Researcher: The target is a response regulator from Nocardioides, possibly just one domain of it: MVNTLVVDDDVDVLEFVAALLGRAGHEVTTSVNGLEAFDLLLAEDFDLCVLDHELPGLTGLEIAGAFRESGKTTRFVLVSGLTRLKLEGAEPIHEFVRKPFDPDQFLKIVKELLAT

The starting minibinder is: MKSKKEALEELRREIEELAESKGNISAVLKLRIYAAGKLSAEKFLKILERKGADEELKEKVREFIRIHQ

Modelled complex:
Amino acid sequence: MVNTLVVDDDVDVLEFVAALLGRAGHEVTTSVNGLEAFDLLLAEDFDLCVLDHELPGLTGLEIAGAFRESGKTTRFVLVSGLTRLKLEGAEPIHEFVRKPFDPDQFLKIVKELLAT
Amino acid sequence: MKSKKEALEELRREIEELAESKGNISAVLKLRIYAAGKLSAEKFLKILERKGADEELKEKVREFIRIHQ
């Protein structure tokens, strides 16, 4: 069982990704709020966080970067509408997925990430 | 007459509001890591010094740590 947090302030995207991962066998927790999501990441042990970059008041990179200080090992997939992110020293982010995305390709990326 | 828990919650809000007004989301996130028991007081204060955090912010964080411990 893969414990997964999905973070996106767009409820339609949040529900779509949660349903997609739920059908793939993940136990999914959702959050529309970046600071709430950060508190959840600290309080619970997630194997995976699917994290929107464009959140009100903070970015997905800021969340992932700060989380690194906690010593926890949750893996991050950053999701963004941007065509490309240039991320020097992006060790907190394990994969990047551009919106809109193909659901089958997304699941393949997630499966391959978790296999390593 | 506020409980210790209520005092910490209020002070956390004050710290976060001040940090946000200064554009310092990093301090907000570090405070949450400290409060969760995942960051030591020493390391938290060193990070604030290294990042050049505002003196008022540092004083409020020291007070939070004093009460929290």

Modeller: Every structure and binding outcome here is computed by a structure prediction model, and none is measured.

Researcher: How does R32M+K38Y compare with the starting design?

Modeller: It comes out far behind in the prediction, with no reliable placement on the target. The binder's Arg32, in helix 2, originally lies against the target's Leu35 and Phe38 and forms a salt bridge with its Asp39, while the binder's loop residue Lys38 touches target Ser70. Methionine cannot make that bridge, a plausible cost, but either replacement could be responsible.

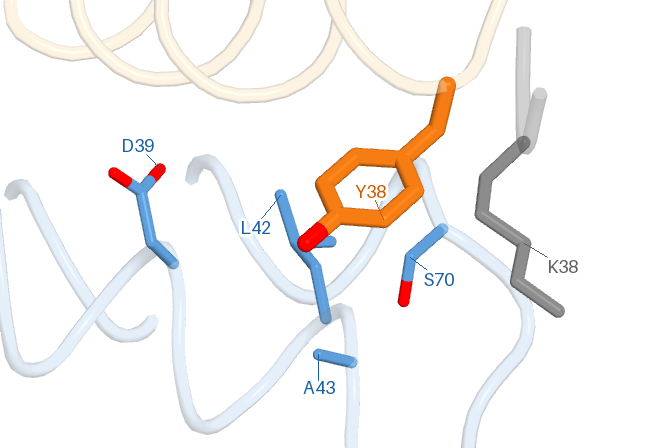
K38Y overlaid on the earlier pose near target Asp39, Leu42 and Ser70, with the old side chain gray, the new one orange and target residues blue. Throughout, dashed lines are the polar contacts of just the one model drawn; the text counts only contacts that most of the models share.

Researcher: What about I25L+K38R?

Modeller: Predicted binding is weaker, and the pose is uncertain. The binder's Ile25, in helix 2, rests on target Leu58 and Glu62. Leucine keeps its greasy character but moves the branch point, and arginine keeps the loop's positive charge. Both are conservative, and this pair cannot separate their effects.

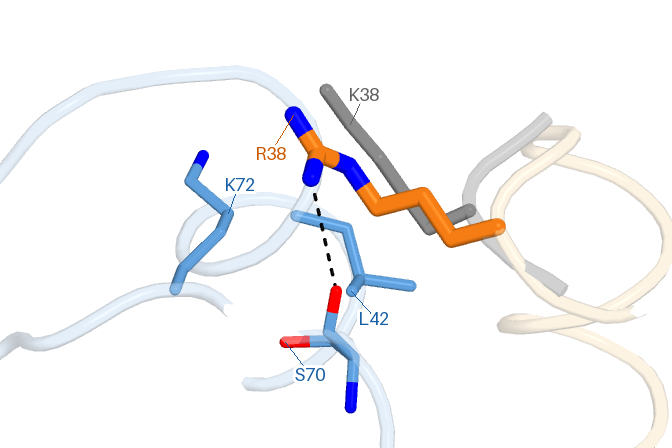
K38R beside target Leu42, Ser70 and Lys72.

Researcher: And E20V+I47R?

Modeller: That candidate is far inferior by the score and has no dependable pose. The binder's Glu20, in helix 1, makes no lasting target contact, and its Ile47, in helix 3, only grazes target Glu69. Valine favors helices less than glutamate does, so the binder's own fold might suffer, but the contacts don't explain the loss.

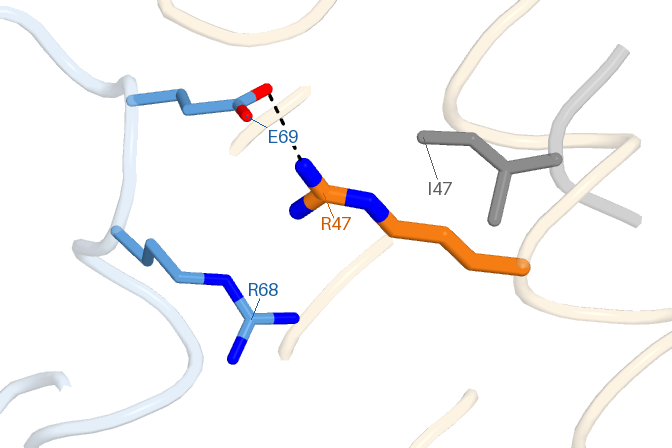
I47R near target Arg68 and Glu69.

Researcher: What does R32Y do alone?

Modeller: Predicted binding is much weaker, with no trustworthy pose. Arginine offers a flexible stem to the target's Leu35 and Phe38 and a positive tip to its Asp39. Tyrosine is rigid and neutral. Like methionine, it gives up the salt bridge, which suggests that the charge matters.

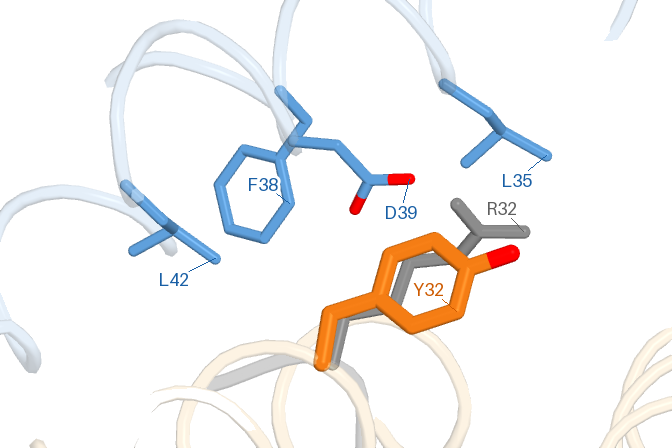
R32Y overlaid on the earlier pose, with target Leu35, Phe38, Asp39 and Leu42.

Researcher: And I25L alone?

Modeller: It falls far behind in the prediction, and the binder finds no settled position. In this background, isoleucine's shape may fit target Leu58 and Glu62 better, though there are no reliable new contacts to check that against.

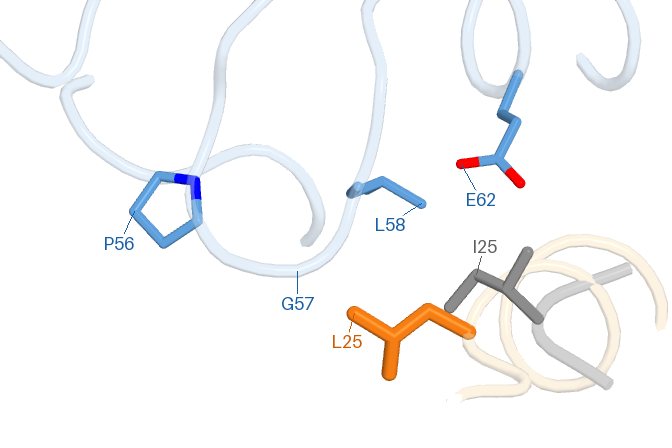
I25L beside target Gly57, Leu58 and Glu62.

Researcher: How does V28Q+I33Q fare?

Modeller: By the score it is far inferior, and its placement is unreliable. Both positions are in binder helix 2, where Val28 brushes target Leu35 and Ile33 sits on target Phe38, Leu42 and Ala66. Polar amides probably suit that oily surface poorly, although the blame cannot be divided between them.

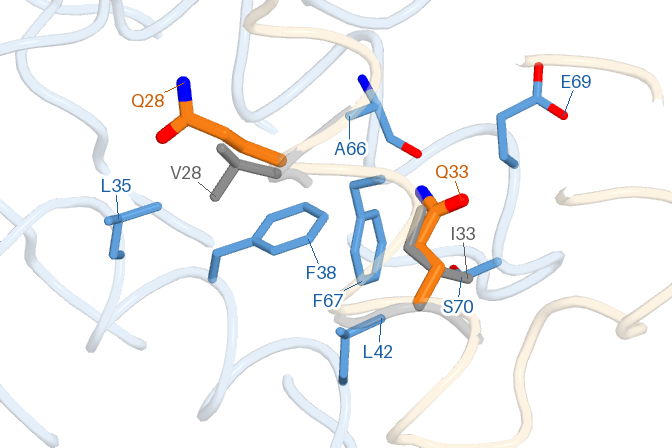
V28Q+I33Q overlaid on the earlier pose, with target Leu35, Phe38, Leu42 and Ala66.

Researcher: What happens with R12K+R32Y?

Modeller: Predicted binding drops sharply, leaving no credible pose. The binder's Arg12, in helix 1, has no consistent target contact. R32Y removes the bridge to target Asp39 and already causes a large loss alone, so this says little about the lysine.

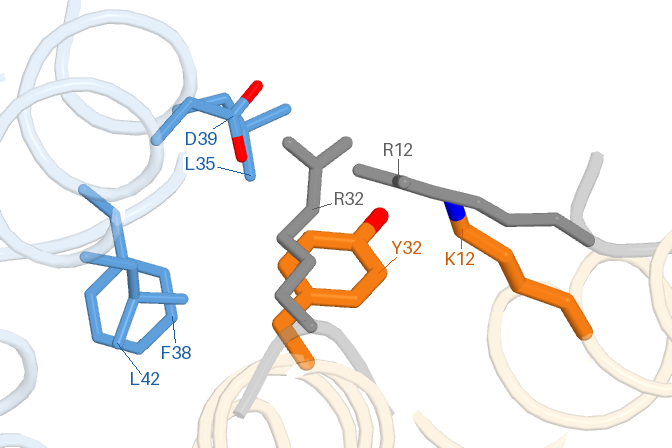
R12K+R32Y, with target Leu35, Phe38, Asp39 and Leu42.

Researcher: And R12H+L29S?

Modeller: It ends up well behind in the prediction, without a clear docking position. The binder's Leu29, in helix 2, covers target Phe38, Glu62 and Ala66. Small, polar serine would leave much of that surface uncovered, making it the likelier cause, though the histidine is not tested separately.

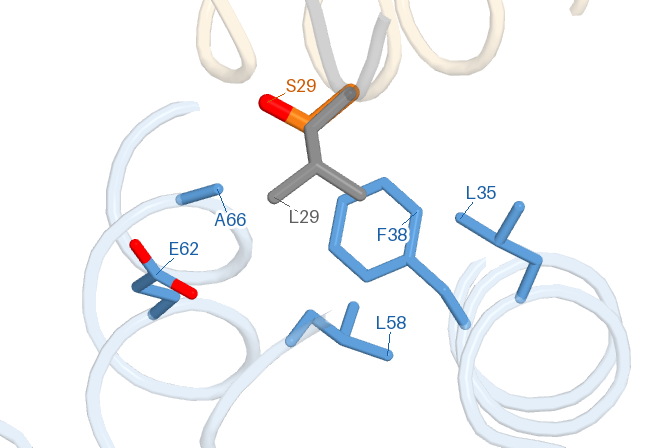
L29S overlaid on the earlier pose, with target Phe38, Leu58, Glu62 and Ala66.

Researcher: What about R12I+I33T?

Modeller: This one is inferior by the score. Binder position 12 still has no stable contact. Where the binder's Ile33 presses on target Phe38, Leu42 and Ala66, threonine only skims them and target Glu69. It is branched like isoleucine but shorter and more polar, so looser packing is a reasonable explanation.

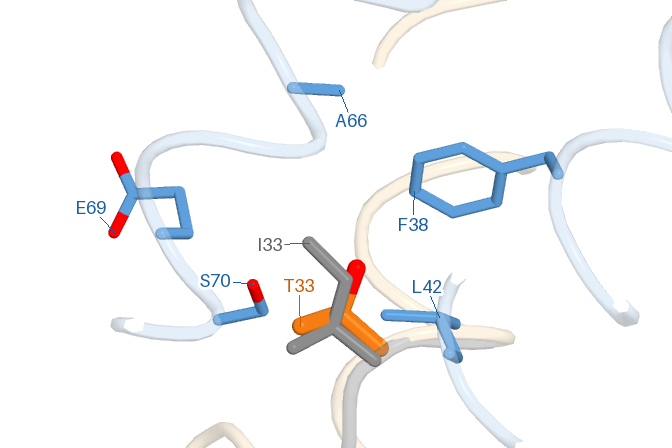
I33T facing target Phe38, Leu42, Ala66 and Glu69.

Researcher: How does K38R+K43Y do?

Modeller: Predicted binding is far weaker, and the pose is unresolved. The binder's Lys43, in helix 3, forms a salt bridge with target Glu69 that tyrosine cannot replace. That may be the cost, but the binder's loop beside target Ser70 changes too.

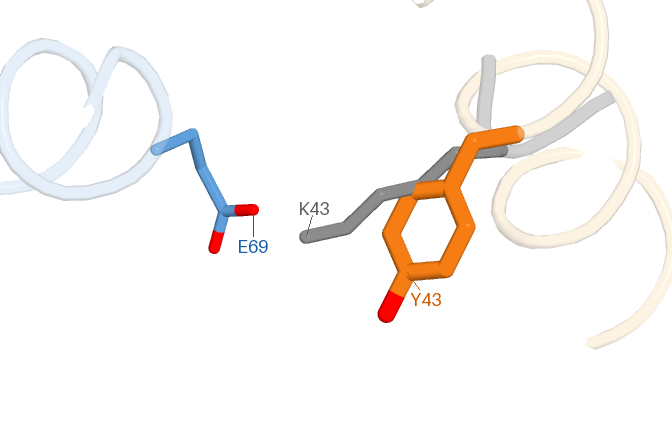
K43Y overlaid on the earlier pose beside target Glu69.

Researcher: And I25L+K30Y?

Modeller: It comes out far ahead in the prediction and becomes the incumbent. In helix 2, the binder's Lys30 touches only target Glu69, whereas Tyr30 lies against both Ala66 and Glu69, probably because a ring offers a broader surface. The binder's Leu25 keeps target Leu58 and trades Glu62 for Gly57. Its Val28 settles onto target Leu35 and its Leu29 gains target Leu58 and Ile63, while its Ala36 leaves target Leu42.

Since I25L alone loses heavily, adding the tyrosine makes the difference here. Whether it needs the leucine is unknown, and both are carried forward.

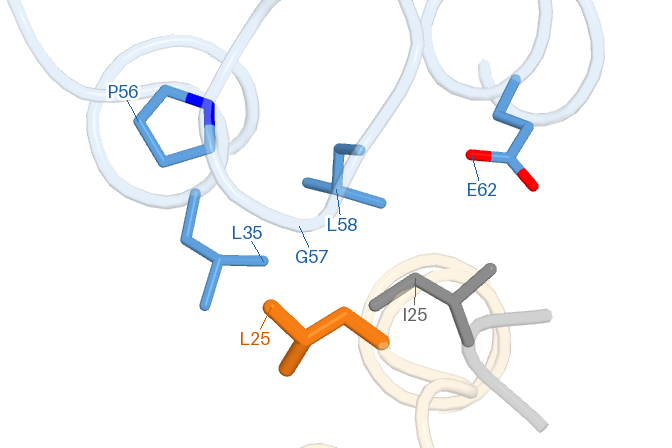
I25L beside target Leu35, Gly57, Leu58 and Glu62.

Researcher: What does F44L do to the incumbent?

Modeller: Predicted binding is stronger, so the replacement is kept. Neither phenylalanine nor leucine at this position in binder helix 3 holds a target contact, and the binder's Arg32 loses a hydrogen bond to the backbone of target Leu35. The contacts don't account for the gain, which might come from packing within the binder.

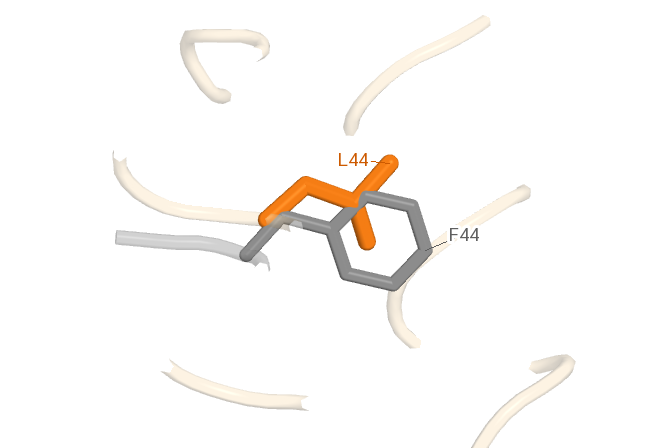
F44L, with no target residue near enough to be drawn.

Researcher: How about L29M?

Modeller: It comes out behind the incumbent in the prediction. Methionine retains leucine's contacts with target Phe38, Leu58, Ile63 and Ala66 and adds Glu62. However, the binder's Leu25 loses target Leu35, its Ser26 loses target Glu62, and its Arg32 loses target Phe38. The longer side chain may nudge its neighbors off the surface.

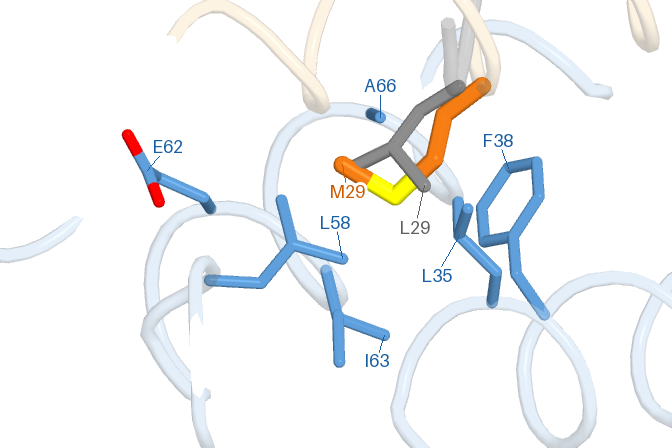
L29M among target Phe38, Leu58, Glu62, Ile63 and Ala66.

Researcher: And L29E+R32P?

Modeller: The score puts it far below the incumbent, and no convincing pose emerges. Glutamate brings a charge to the oily patch that the binder's Leu29 covers, near the target's acidic Glu62. Proline removes the bridge to target Asp39 and tends to break helices. Either could be enough.

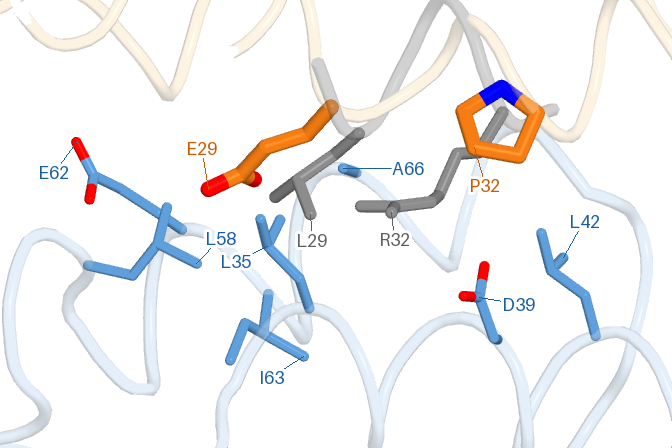
L29E+R32P overlaid on the earlier pose, with target Asp39, Leu58, Glu62 and Ile63.

Researcher: What does S26T change?

Modeller: It is about level in the prediction, so the incumbent stays. The binder's Ser26, in helix 2, rests against target Glu62, and threonine hydrogen-bonds to it. The binder's Arg32 regains its bond to the backbone of target Leu35, while its Leu25 loses contact with that residue. These changes may cancel, and exposed hydrogen bonds often add little because water competes for them.

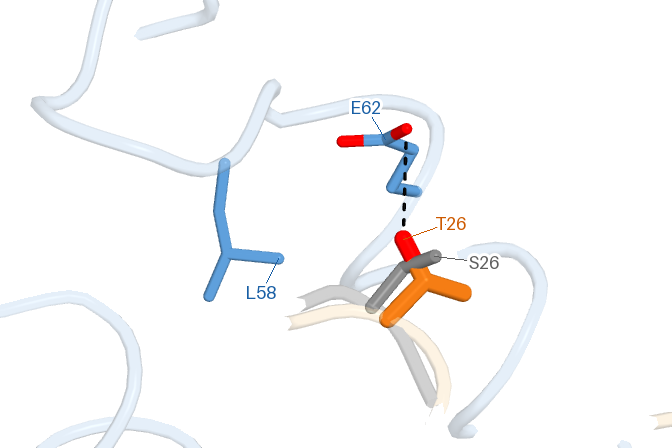
S26T near target Leu58 and Glu62.

Researcher: What about N24Q+K38R?

Modeller: This candidate is superior by the score and becomes the incumbent. Binder loop position 24 makes no persistent target contact with either side chain. The binder's Arg38 keeps lysine's contact with target Ser70, adds a hydrogen bond to its backbone and reaches target Lys72, despite their like charges. That bond could explain the gain, but the glutamine may contribute, and K38R also appears in earlier losing pairs.

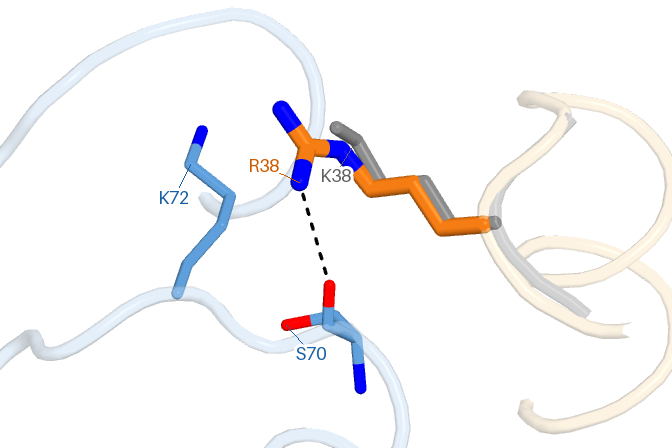
K38R beside target Ser70 and Lys72.

Researcher: How does L25Y+L39Y compare?

Modeller: Predicted binding is much weaker. The binder's Tyr25 adds target Leu35 to leucine's contacts with Gly57 and Leu58. In the binder's loop, Tyr39 leans on target Glu69, which Leu39 only grazes. Glu69 gains a salt bridge with the binder's Arg50 but loses the one with Lys43, along with its contact with Ile47. The new rings may displace a better arrangement.

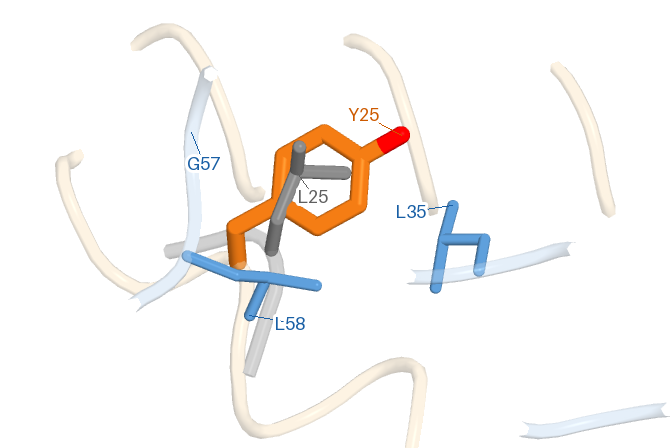
L25Y beside target Leu35, Gly57 and Leu58.

Researcher: And L25F+I33L?

Modeller: It trails the incumbent in the prediction. The binder's Phe25 keeps target Leu58 and swaps Gly57 for Leu35. Its Leu33 touches the same target residues as isoleucine: Phe38, Leu42, Ala66, Glu69 and Ser70. A subtler mismatch of shape is possible at either position, but the contacts don't settle it.

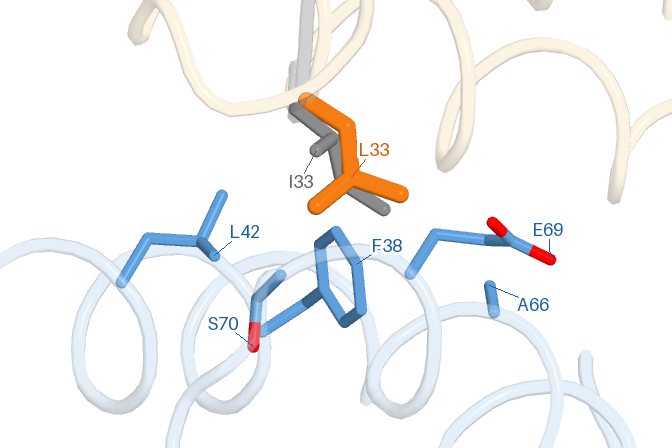
I33L facing target Phe38, Leu42, Ala66, Glu69 and Ser70.

Researcher: What happens with I33Y+K43R?

Modeller: It is far inferior by the score, with no reliable pose. Tyrosine may be too large for the space the binder's Ile33 fills between target Phe38, Leu42 and Ala66. Arginine could in principle preserve the bridge from binder position 43 to target Glu69, so I suspect the ring, though neither replacement is isolated.

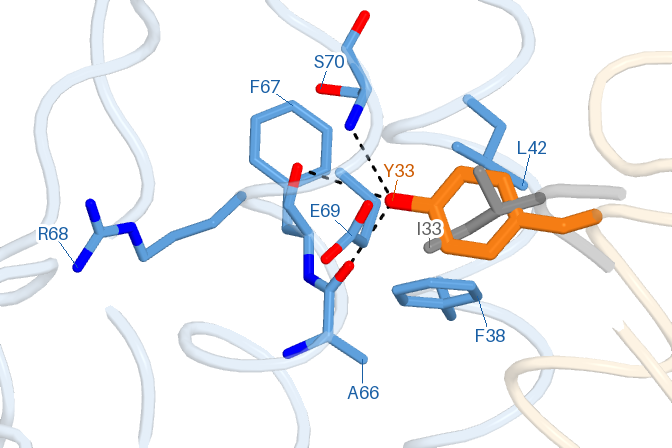
I33Y among target Phe38, Leu42, Ala66 and Ser70.

Researcher: Which design is best overall?

Modeller: The one carrying N24Q+I25L+K30Y+K38R+F44L. It has a confidently modelled interface and far stronger predicted binding than the start.

Its sequence is: MKSKKEALEELRREIEELAESKGQLSAVLYLRIYAAGRLSAEKLLKILERKGADEELKEKVREFIRIHQ

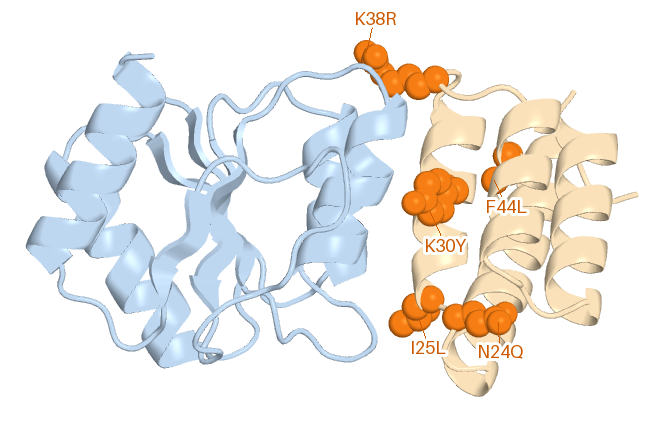
The final complex, with the target pale blue, the binder pale orange and the side chains that differ from the start as orange spheres.

Researcher: So what does this target want from a binder?

Modeller: The predictions favor a helix that lays medium-sized hydrophobic side chains across the target's Phe38, Leu42, Leu58, Ile63 and Ala66. The binder's Leu29 and Ile33 form that center, with its Val28 on target Leu35. Its Tyr30 covers target Ala66 and Glu69, and its Leu25, favored only with that tyrosine present, meets target Gly57 and Leu58.

Around the edge, they favor positive side chains: binder Arg32 for target Asp39, binder Lys43 for target Glu69 and, less certainly, binder Arg38 for the backbone of target Ser70. Binder position 26 accepts serine or threonine, and leucine is preferred to phenylalanine at 44, away from the interface.

Candidates fare worse when they put polar or longer side chains at binder positions 29 or 33, put rings at 25, or remove the charge at 32 or 43. Many of those changes come in pairs, so the individual warnings are tentative.